# Interface changes in a minibinder against an immunity protein 30 domain

The target was an immunity protein 30 domain-containing protein from Planctomycetota, and the sequence used may represent one domain of it. Its binding site was mostly helical and combined acidic side chains with glutamines, a histidine and a small hydrophobic patch.

Target sequence: MEAATISKLKKELALMNQAELMDAILRLARFKRDNKELLTYLLFMSHDEQAYADYLCEQIDGFYAETPTPPKKTIQKMLRWTNKCLRYSGNKETEVQVRIHFCRVLANSRVRINQSRVIENLFHNQINKIETLIEKLHEDLRFDFRQQLASL

Starting minibinder, 78 residues: SIVASQVPSFRRYLGKRVEERLEQGMPEAEAEKRLASIRGRWYDRAARHADEEQLAEAAARFDAVFEEQMRIFRERSQ

Structure prediction before any mutation:
């Protein structure tokens, strides 16, 4: 089955009443865990994006509290989880904040980044992503984030 | 209100920026200008989801947090 365009979907959704829309949204949430998580973000967290960023940073702190010297595969899993959560908001400011925090906690941990090519590449790839994202932000944000990045 | 619920996040965010500006030794006039720009961004985001009454409430609360943080900056930078 081929998917309709967003424009066509919008036209059809506009014809639905509230009960029909709620049922369709809930069916999407039940279809995949990621859809349920996205809906959770939209309903409960999207109105305070800074609180979402703080929450993600707290969760990253929690990973190291549970596993103070995580092995390579665990660090990669932490990053995959982080990337998924950042996709829910799609907010560049949130992404930069959280990626800086991910790098800071890793750098301040007991993990010897330079003893693993995989982790060293992961770390530098995150720095490169942060630098690219910062340049797309409003100038006030760029000033603040450049300072935060430099202190790594 | 939805706007009022953002005040704790704003206070935490602005407090972190004040600590950074103090550590940097930033002159008061520059610090105030940059912190006021942050208040403006938070106000603009709140305005996207608020009616006129909620906006007035937001402005008052964000201004109060801003003045609190500027007072802290002035006292600690002496």
């Amino acid at each position: 089955m081929e998917a309709a365009t967003i424009s066509k979907l919008k036209k059809e959704l506009a014809l639905m009443n509230q009960a029909e829309l709620m049922d369709a949204i809930l069916r999407l949430a039940r279809f995949k865990r990621d859809n349920k998580e996205l809906l959770t973000y939209l309903l409960f967290m999207s109105h305070d994006e800074q609180a979402y960023a703080d929450y993600l940073c707290e969760q990253i702190d929690g990973f190291y509290a549970e596993t103070p010297t995580p092995p390579k595969k665990t660090i990669q899993k932490m990053l995959r989880w982080t990337n998924k959560c950042l996709r829910y908001s799609g907010n560049k400011e949130t992404e930069v904040q959280v990626r800086i925090h991910f790098c800071r906690v890793l750098a301040n941990s007991r993990v010897r980044i330079n003893q693993s090519r995989v982790i060293e590449n992961l770390f530098h790839n995150q720095i490169n992503k942060i630098e690219t994202l910062i340049e797309k932000l409003h100038e006030d944000l760029r000033f603040d984030f450049r300072q935060q990045l430099a202190s790594l | 209100s939805i706007v009022a619920s953002q005040v704790p996040s704003f206070r935490r965010y602005l407090g972190k920026r004040v600590e950074e500006r103090l550590e940097q030794g930033m002159p008061e006039a520059e610090a105030e200008k940059r912190l006021a720009s942050i208040r403006g961004r938070w106000y603009d985001r709140a305005a996207r989801h608020a009616d006129e009454e909620q906006l007035a409430e937001a402005a008052a609360r964000f201004d109060a947090v801003f003045e609190e943080q500027m007072r802290i900056f002035r006292e600690r930078s002496q």

The binder's first helix ran from target H47, D48, Q50 and D54 to F143 and D144. Its second helix met target Q50, E93, D140, L141 and F143. All structures were computer models, and the effects on binding were predicted from them rather than measured. Each variant was made from, and compared with, the best design so far, called the template.

## Variant 1: I2->V and Y13->R

With I2->V and Y13->R in its first helix, the binder was predicted to bind far more weakly. In the template, I2 rested against target H47 and Y13 against target Q50. Valine shortens the first side chain, and arginine replaces an aromatic ring with a flexible, charged group. The variant could not be placed reliably on the target, so lost packing is only a possible explanation.

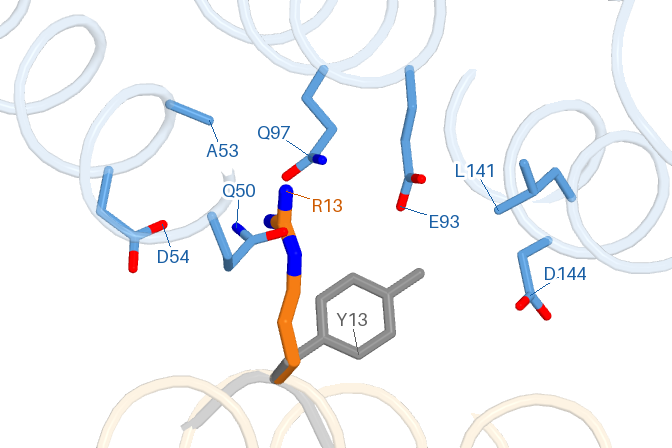
Y13->R overlaid on the template's pose near target Q50, E93 and D144, with the old side chain gray, the new one orange and target residues blue. The close-ups each come from a single predicted structure, whose polar contacts are dashed; a bond that most other predictions lack is treated as absent in the text.

## Variant 2: S9->Y and I38->R

The combination of S9->Y and I38->R was expected to hurt greatly. Binder S9 had hydrogen-bonded to target D48 and sat against Q50, while I38 in the second helix only grazed target D144. No dependable model of the new complex emerged. Tyrosine may have been too large for the serine's space, or arginine may have disturbed packing around the second helix.

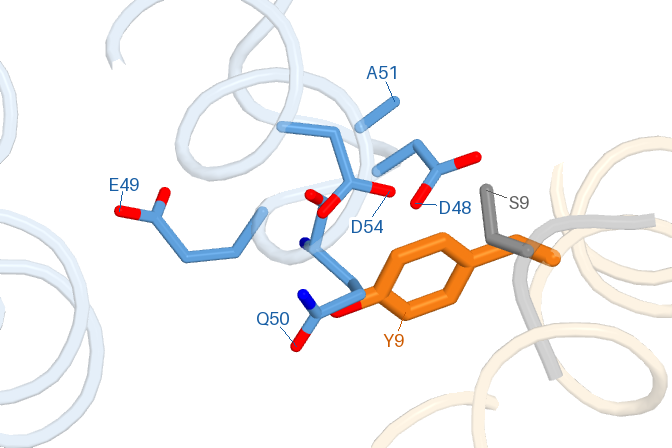
S9->Y superimposed on the template's pose, with target D48, Q50 and A51.

## Variant 3: R17->W and Q24->V

R17->W with Q24->V was predicted to be very harmful. Binder R17 had lain against target D144, and Q24 had marginal contact with target Q147. The changes put hydrophobic groups opposite polar residues and removed a positive charge beside an aspartate. That mismatch is a plausible cause, although the variant's binding geometry was uncertain.

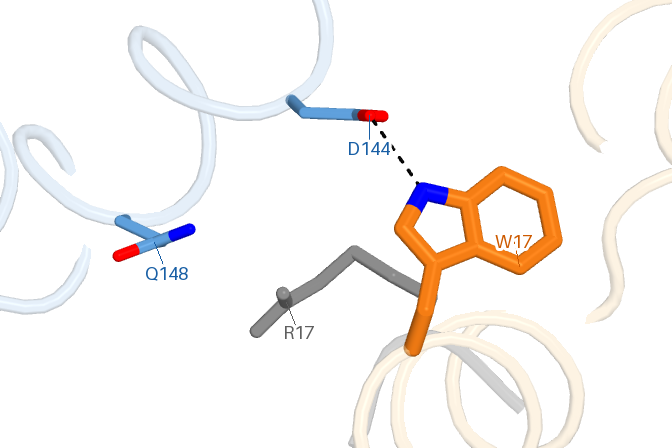
R17->W beside target D144 and Q148.

## Variant 4: Y13->R and M26->S

Much weaker binding was predicted when Y13->R was paired with M26->S. The template's Y13 contacted target Q50, and M26, in the loop between the helices, lay against target F143. Serine offers little nonpolar surface to a phenyl ring. Both contacts may have suffered, but the new model was too uncertain to show this.

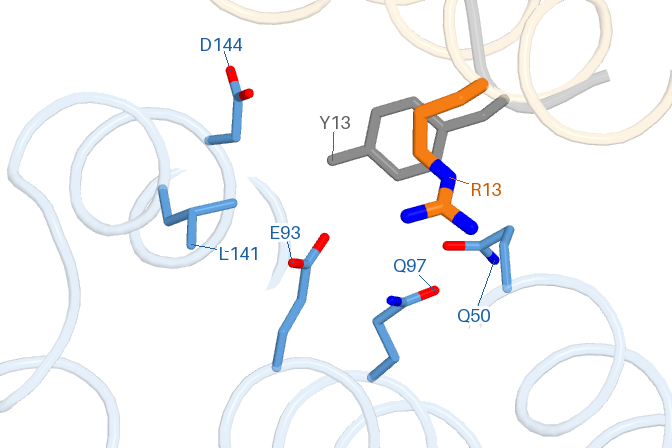
Y13->R on the template's pose, among target Q50, Q97 and L141.

## Variant 5: E20->L and R41->N

The variant carrying E20->L and R41->N was predicted to bind much more weakly. Binder E20 had only brushed target Q148, whereas R41 had packed against target L141. Arginine's long aliphatic stem can cover a leucine in a way that the shorter asparagine may not. Without a reliable placement, neither change could be singled out.

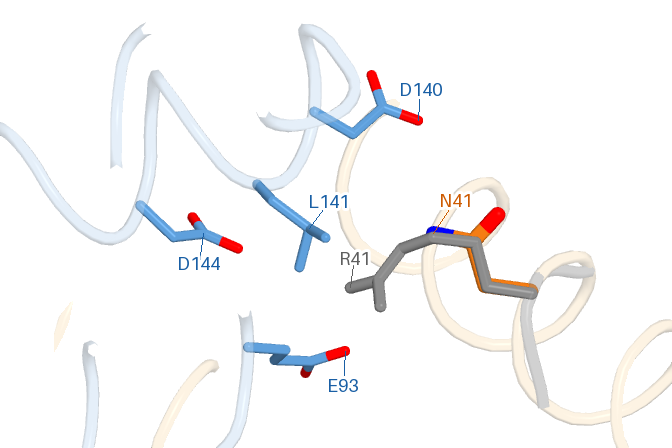
R41->N overlaid on the template's pose near target E93, D140 and L141.

## Variant 6: K16->R and M26->L

K16->R and M26->L were together expected to hurt, though less severely than the preceding pairs. Binder K16 had been just within reach of target D54, and M26 had contacted target F143. Both changes were conservative, yet the complex was no longer modelled with confidence. Branched leucine may fit the phenyl ring less well than flexible methionine.

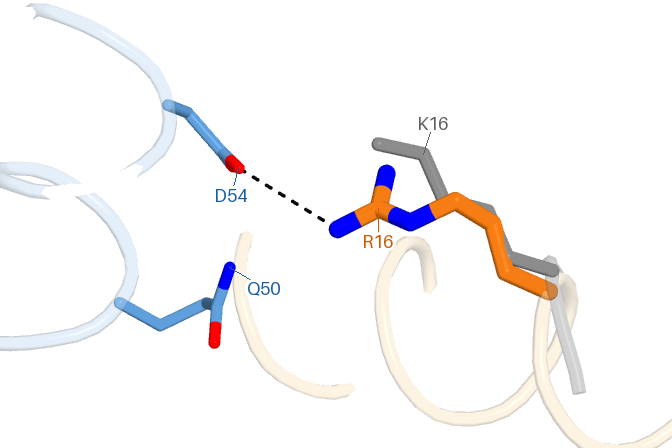
K16->R with target Q50 and D54.

## Variant 7: S5->H and R17->H

Introducing two histidines, S5->H and R17->H, was predicted to be strongly harmful. Binder S5 had lightly touched target D48, and R17 had rested on target D144. Histidine is shorter than arginine and mostly uncharged at neutral pH, so it may be a poorer partner for aspartate. The new contacts could not be established.

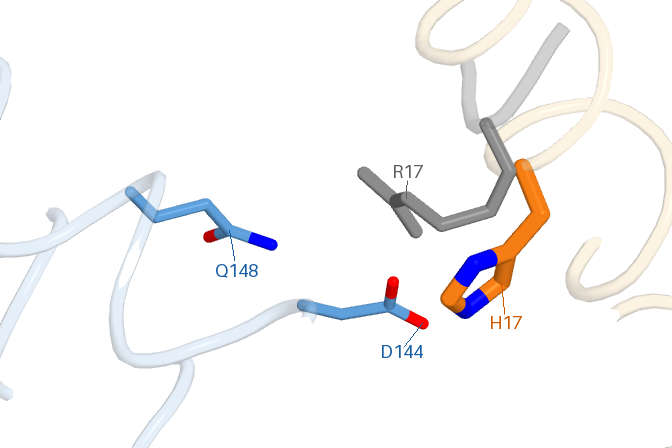
R17->H near target D144 and Q148.

## Variant 8: R12->Y and E20->N

After R12->Y and E20->N, the binder was predicted to bind far more weakly. R12 had formed a salt bridge with target D54, which tyrosine cannot reproduce, while E20 had been peripheral, near target Q148. Loss of the ion pair is a reasonable inference, though no trustworthy bound arrangement was obtained.

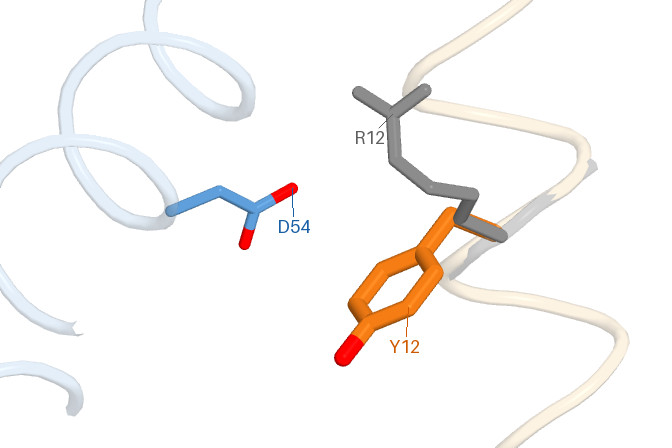
R12->Y on the template's pose, beside target D54.

## Variant 9: Y13->R and E20->L

Y13->R combined with E20->L was expected to hurt badly. The changes removed the ring lying against target Q50 and put a hydrophobic residue at the position near target Q148, and the binder's placement became uncertain. Every variant containing Y13->R had fared poorly, which suggested a role for the tyrosine, although that change was never tested alone.

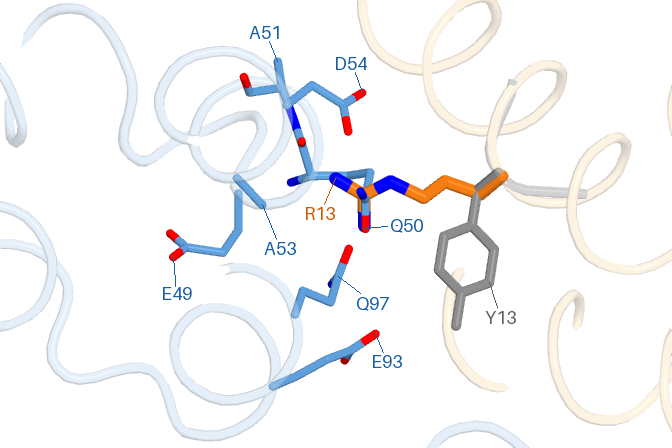
Y13->R superimposed on the template's pose near target Q50, D54 and E93.

## Variant 10: Y13->H and R34->F

The pair Y13->H and R34->F was predicted to be very harmful. Binder Y13 and R34 had packed against target Q50 and F143, respectively. Although both replacements were aromatic, they yielded no convincing complex. Histidine may cover less of the glutamine, and phenylalanine gives up a positive charge near an acidic stretch of the target.

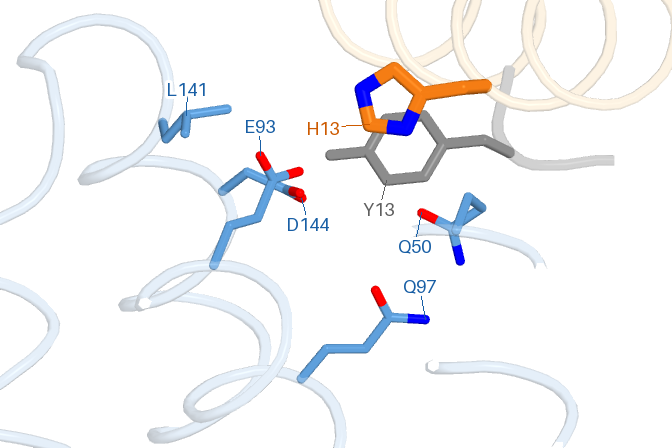
Y13->H with target Q50, E93 and L141.

## Variant 11: R41->Y and R45->A

Far weaker binding was predicted for R41->Y with R45->A. In the template's second helix, R41 lay against target L141 and R45 formed a salt bridge with target E93. Removing both arginines probably reduced charge complementarity, but the variant's own contacts were unresolved. The starting design remained the template.

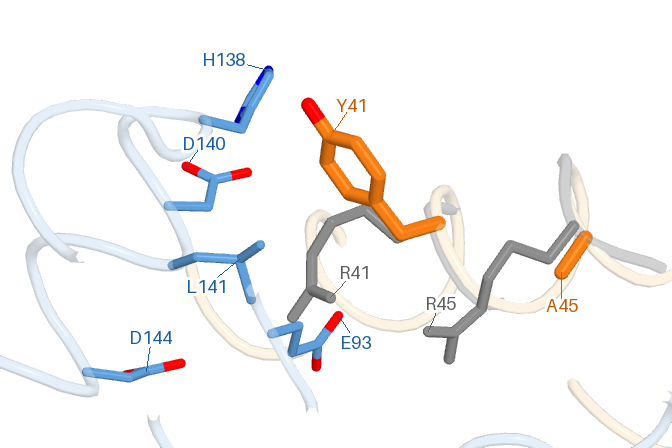
R41->Y and R45->A overlaid on the template's pose near target E93, D140 and L141.

## Variant 12: E20->D and K33->R

With E20->D and K33->R, the binder was predicted to bind more tightly. D20 only skimmed target Q148, as E20 had, and neither lysine nor arginine at binder position 33 made a persistent target contact. Both changes preserved charge, and the contacts did not explain the gain. This variant became the template.

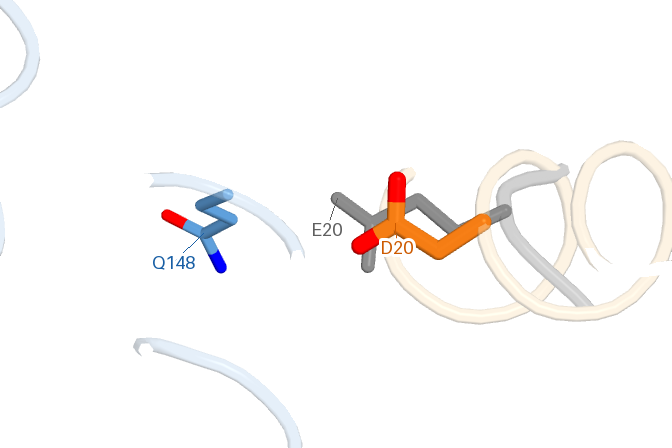
E20->D beside target Q148.

## Variant 13: K16->R and R21->Y

K16->R together with R21->Y was predicted to be helpful, and both were carried forward. Binder R16 formed a salt bridge with target D54, which lysine had scarcely reached. Y21 replaced the salt bridge to target D144 with a hydrogen bond and packing against the same residue. Binder Q24 also settled against target Q147.

Arginine's longer reach and tyrosine's ring and hydroxyl may each have contributed. K16->R had also appeared in the unfavorable variant 6, so its effect may depend on context, or M26->L may have outweighed it there.

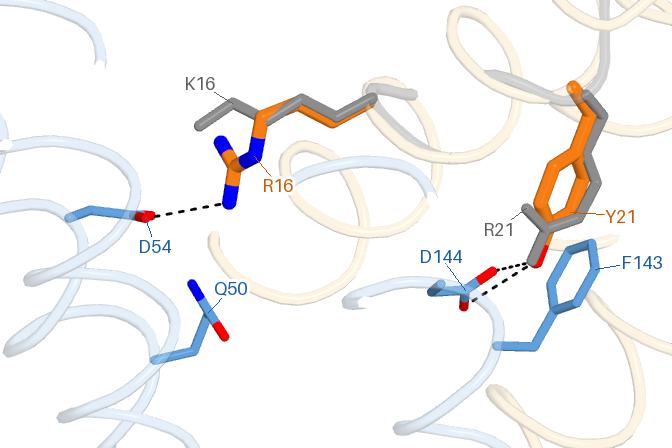
R21->Y and K16->R with target D54, F143 and D144.

## Variant 14: Q6->N and R45->Q

Q6->N with R45->Q was predicted to be harmless, leaving binding about the same, and the template was retained. Binder N6 still touched target D48 but lacked glutamine's hydrogen bond to the backbone of target H47. Q45 lost the salt bridge to target E93 and had no lasting target contact. Both interactions thus appeared dispensable in this combination.

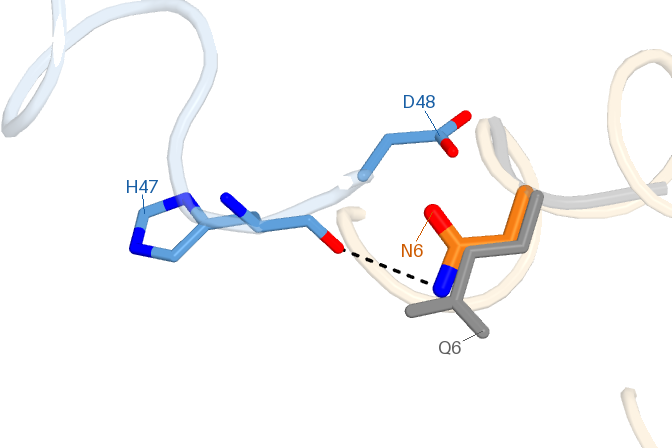
Q6->N near target H47 and D48.

## Variant 15: Q24->F and S37->A

The changes Q24->F and S37->A were expected to hurt severely. Binder Q24 had lain against target Q147, and S37 had hydrogen-bonded to target D140. Alanine lacks the hydroxyl for that bond, and phenylalanine may suit a glutamine neighbor poorly. With no reliable model of the complex, either explanation remained possible.

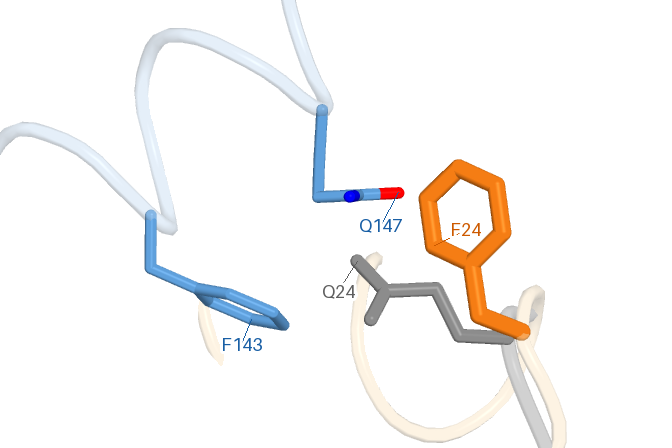
Q24->F on the template's pose, with target F143 and Q147.

## Variant 16: Y21->F and R34->N

A binder bearing Y21->F and R34->N was predicted to bind much more weakly. The first change removed the hydroxyl available for hydrogen bonding to target D144. The second shortened and neutralized the side chain that had lain along target F143. Either loss could have mattered, and the variant's orientation was poorly defined.

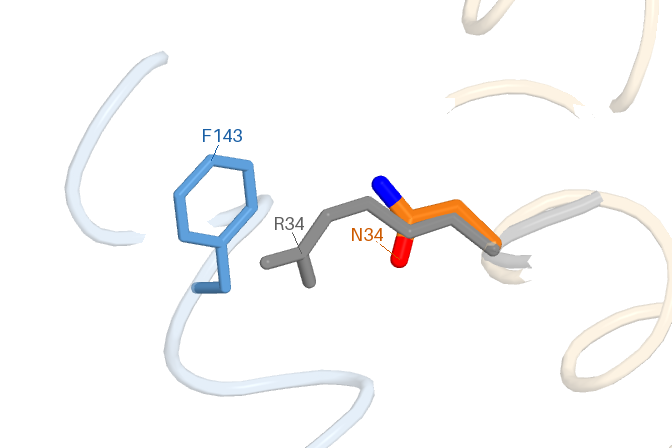
R34->N superimposed on the template's pose beside target F143.

## Variant 17: R17->K and R45->K

Exchanging two arginines for lysines, R17->K and R45->K, was predicted to be very harmful. Binder K17 stayed against target D144 and even gained a salt bridge to it. However, K45 did not maintain the bridge to target E93, and binder S9 lost its packing against target Q50. Because variant 14 had tolerated losing the same bridge, these contacts did not fully explain the size of the decline.

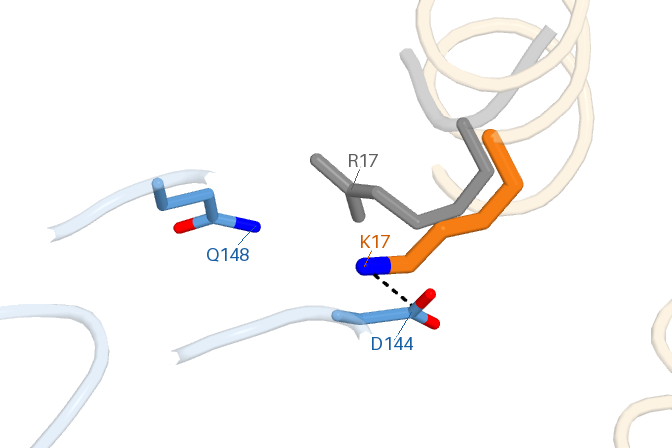
R17->K with target D144 and Q148.

## Variant 18: Q6->N and W42->F

Q6->N paired with W42->F was expected to help, and this variant became the template. Binder N6 again kept contact with target D48 while giving up the backbone hydrogen bond to H47. F42 rested against target Q50, as tryptophan had. Elsewhere, binder S9 gained packing against target A51, and binder H49 against target H47.

The smaller side chains may have let the helices sit closer to the target. Comparison with variant 14 hinted at a benefit from W42->F but did not isolate it, because that variant also carried R45->Q.

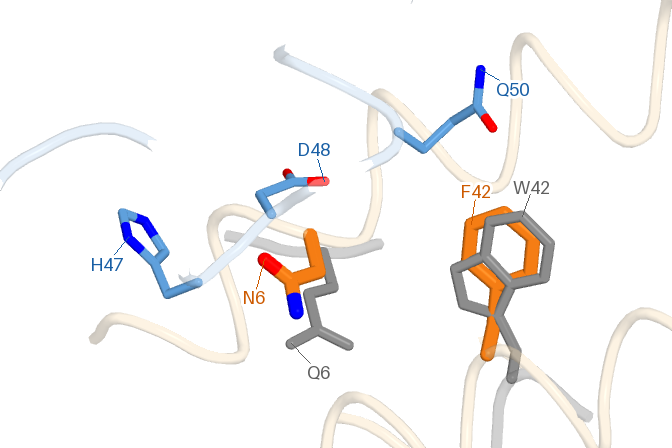
Q6->N and W42->F near target H47, D48 and Q50.

## Variant 19: R45->Q and H49->F

Much weaker binding was predicted for R45->Q with H49->F, so neither was kept. Binder R45 had paired with target E93, and H49 had contacted target H47. The earlier tolerance of R45->Q cast suspicion on replacing the polar histidine ring with phenylalanine. However, the template had since changed, and this variant could not be positioned with confidence.

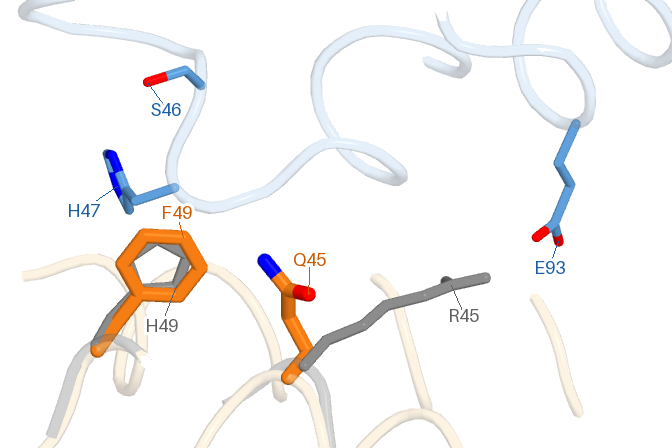
R45->Q and H49->F overlaid on the template's pose near target S46, H47 and E93.

## The final design and what the predictions favored

Variant 18 was the best design overall, carrying Q6->N, K16->R, E20->D, R21->Y, K33->R and W42->F. It was predicted to bind far more tightly than the starting design, and its interface was modelled with confidence.

Final sequence: SIVASNVPSFRRYLGRRVEDYLEQGMPEAEAERRLASIRGRFYDRAARHADEEQLAEAAARFDAVFEEQMRIFRERSQ

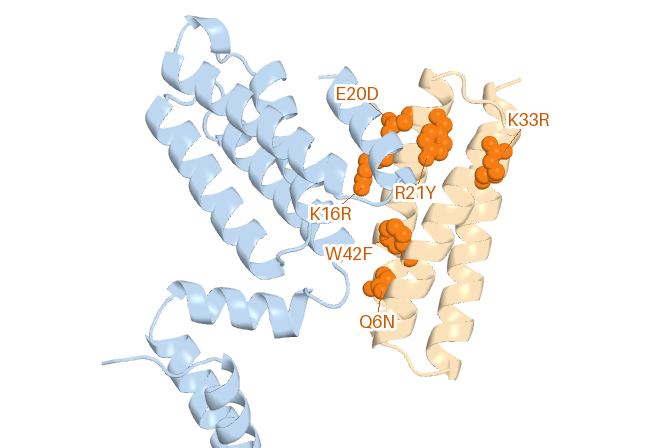
The final complex, with the target pale blue, the binder pale orange and side chains that differ from the start as orange spheres.

The predictions favored a binder that met the target's acidic residues with arginines and hydroxyl groups. In the final model, binder R12 and R16 formed salt bridges with target D54, R34 with D140, and R41 and R45 with E93. The arginines also supplied packing: binder R17 against target D144, R34 against F143 and R41 against L141. Binder S9, S37 and Y21 hydrogen-bonded to target D48, D140 and D144, respectively.

Around target Q50, the favored arrangement used aromatic side chains, binder Y13 and F42. Binder I2 and H49 contacted target H47, and the flexible M26 lay against target F143. The amides of binder N6 and Q24 met target D48 and Q147.

Because all changes were paired, the preferences at single positions remain inferences. The predictions argued against replacing the binder's hydrogen-bonding serines, Y13 or M26, removing the Y21 hydroxyl, or putting hydrophobic residues at positions 20, 24 and 49. They also favored keeping arginine at positions 12, 17, 34 and 41, without assuming that lysine would serve equally well.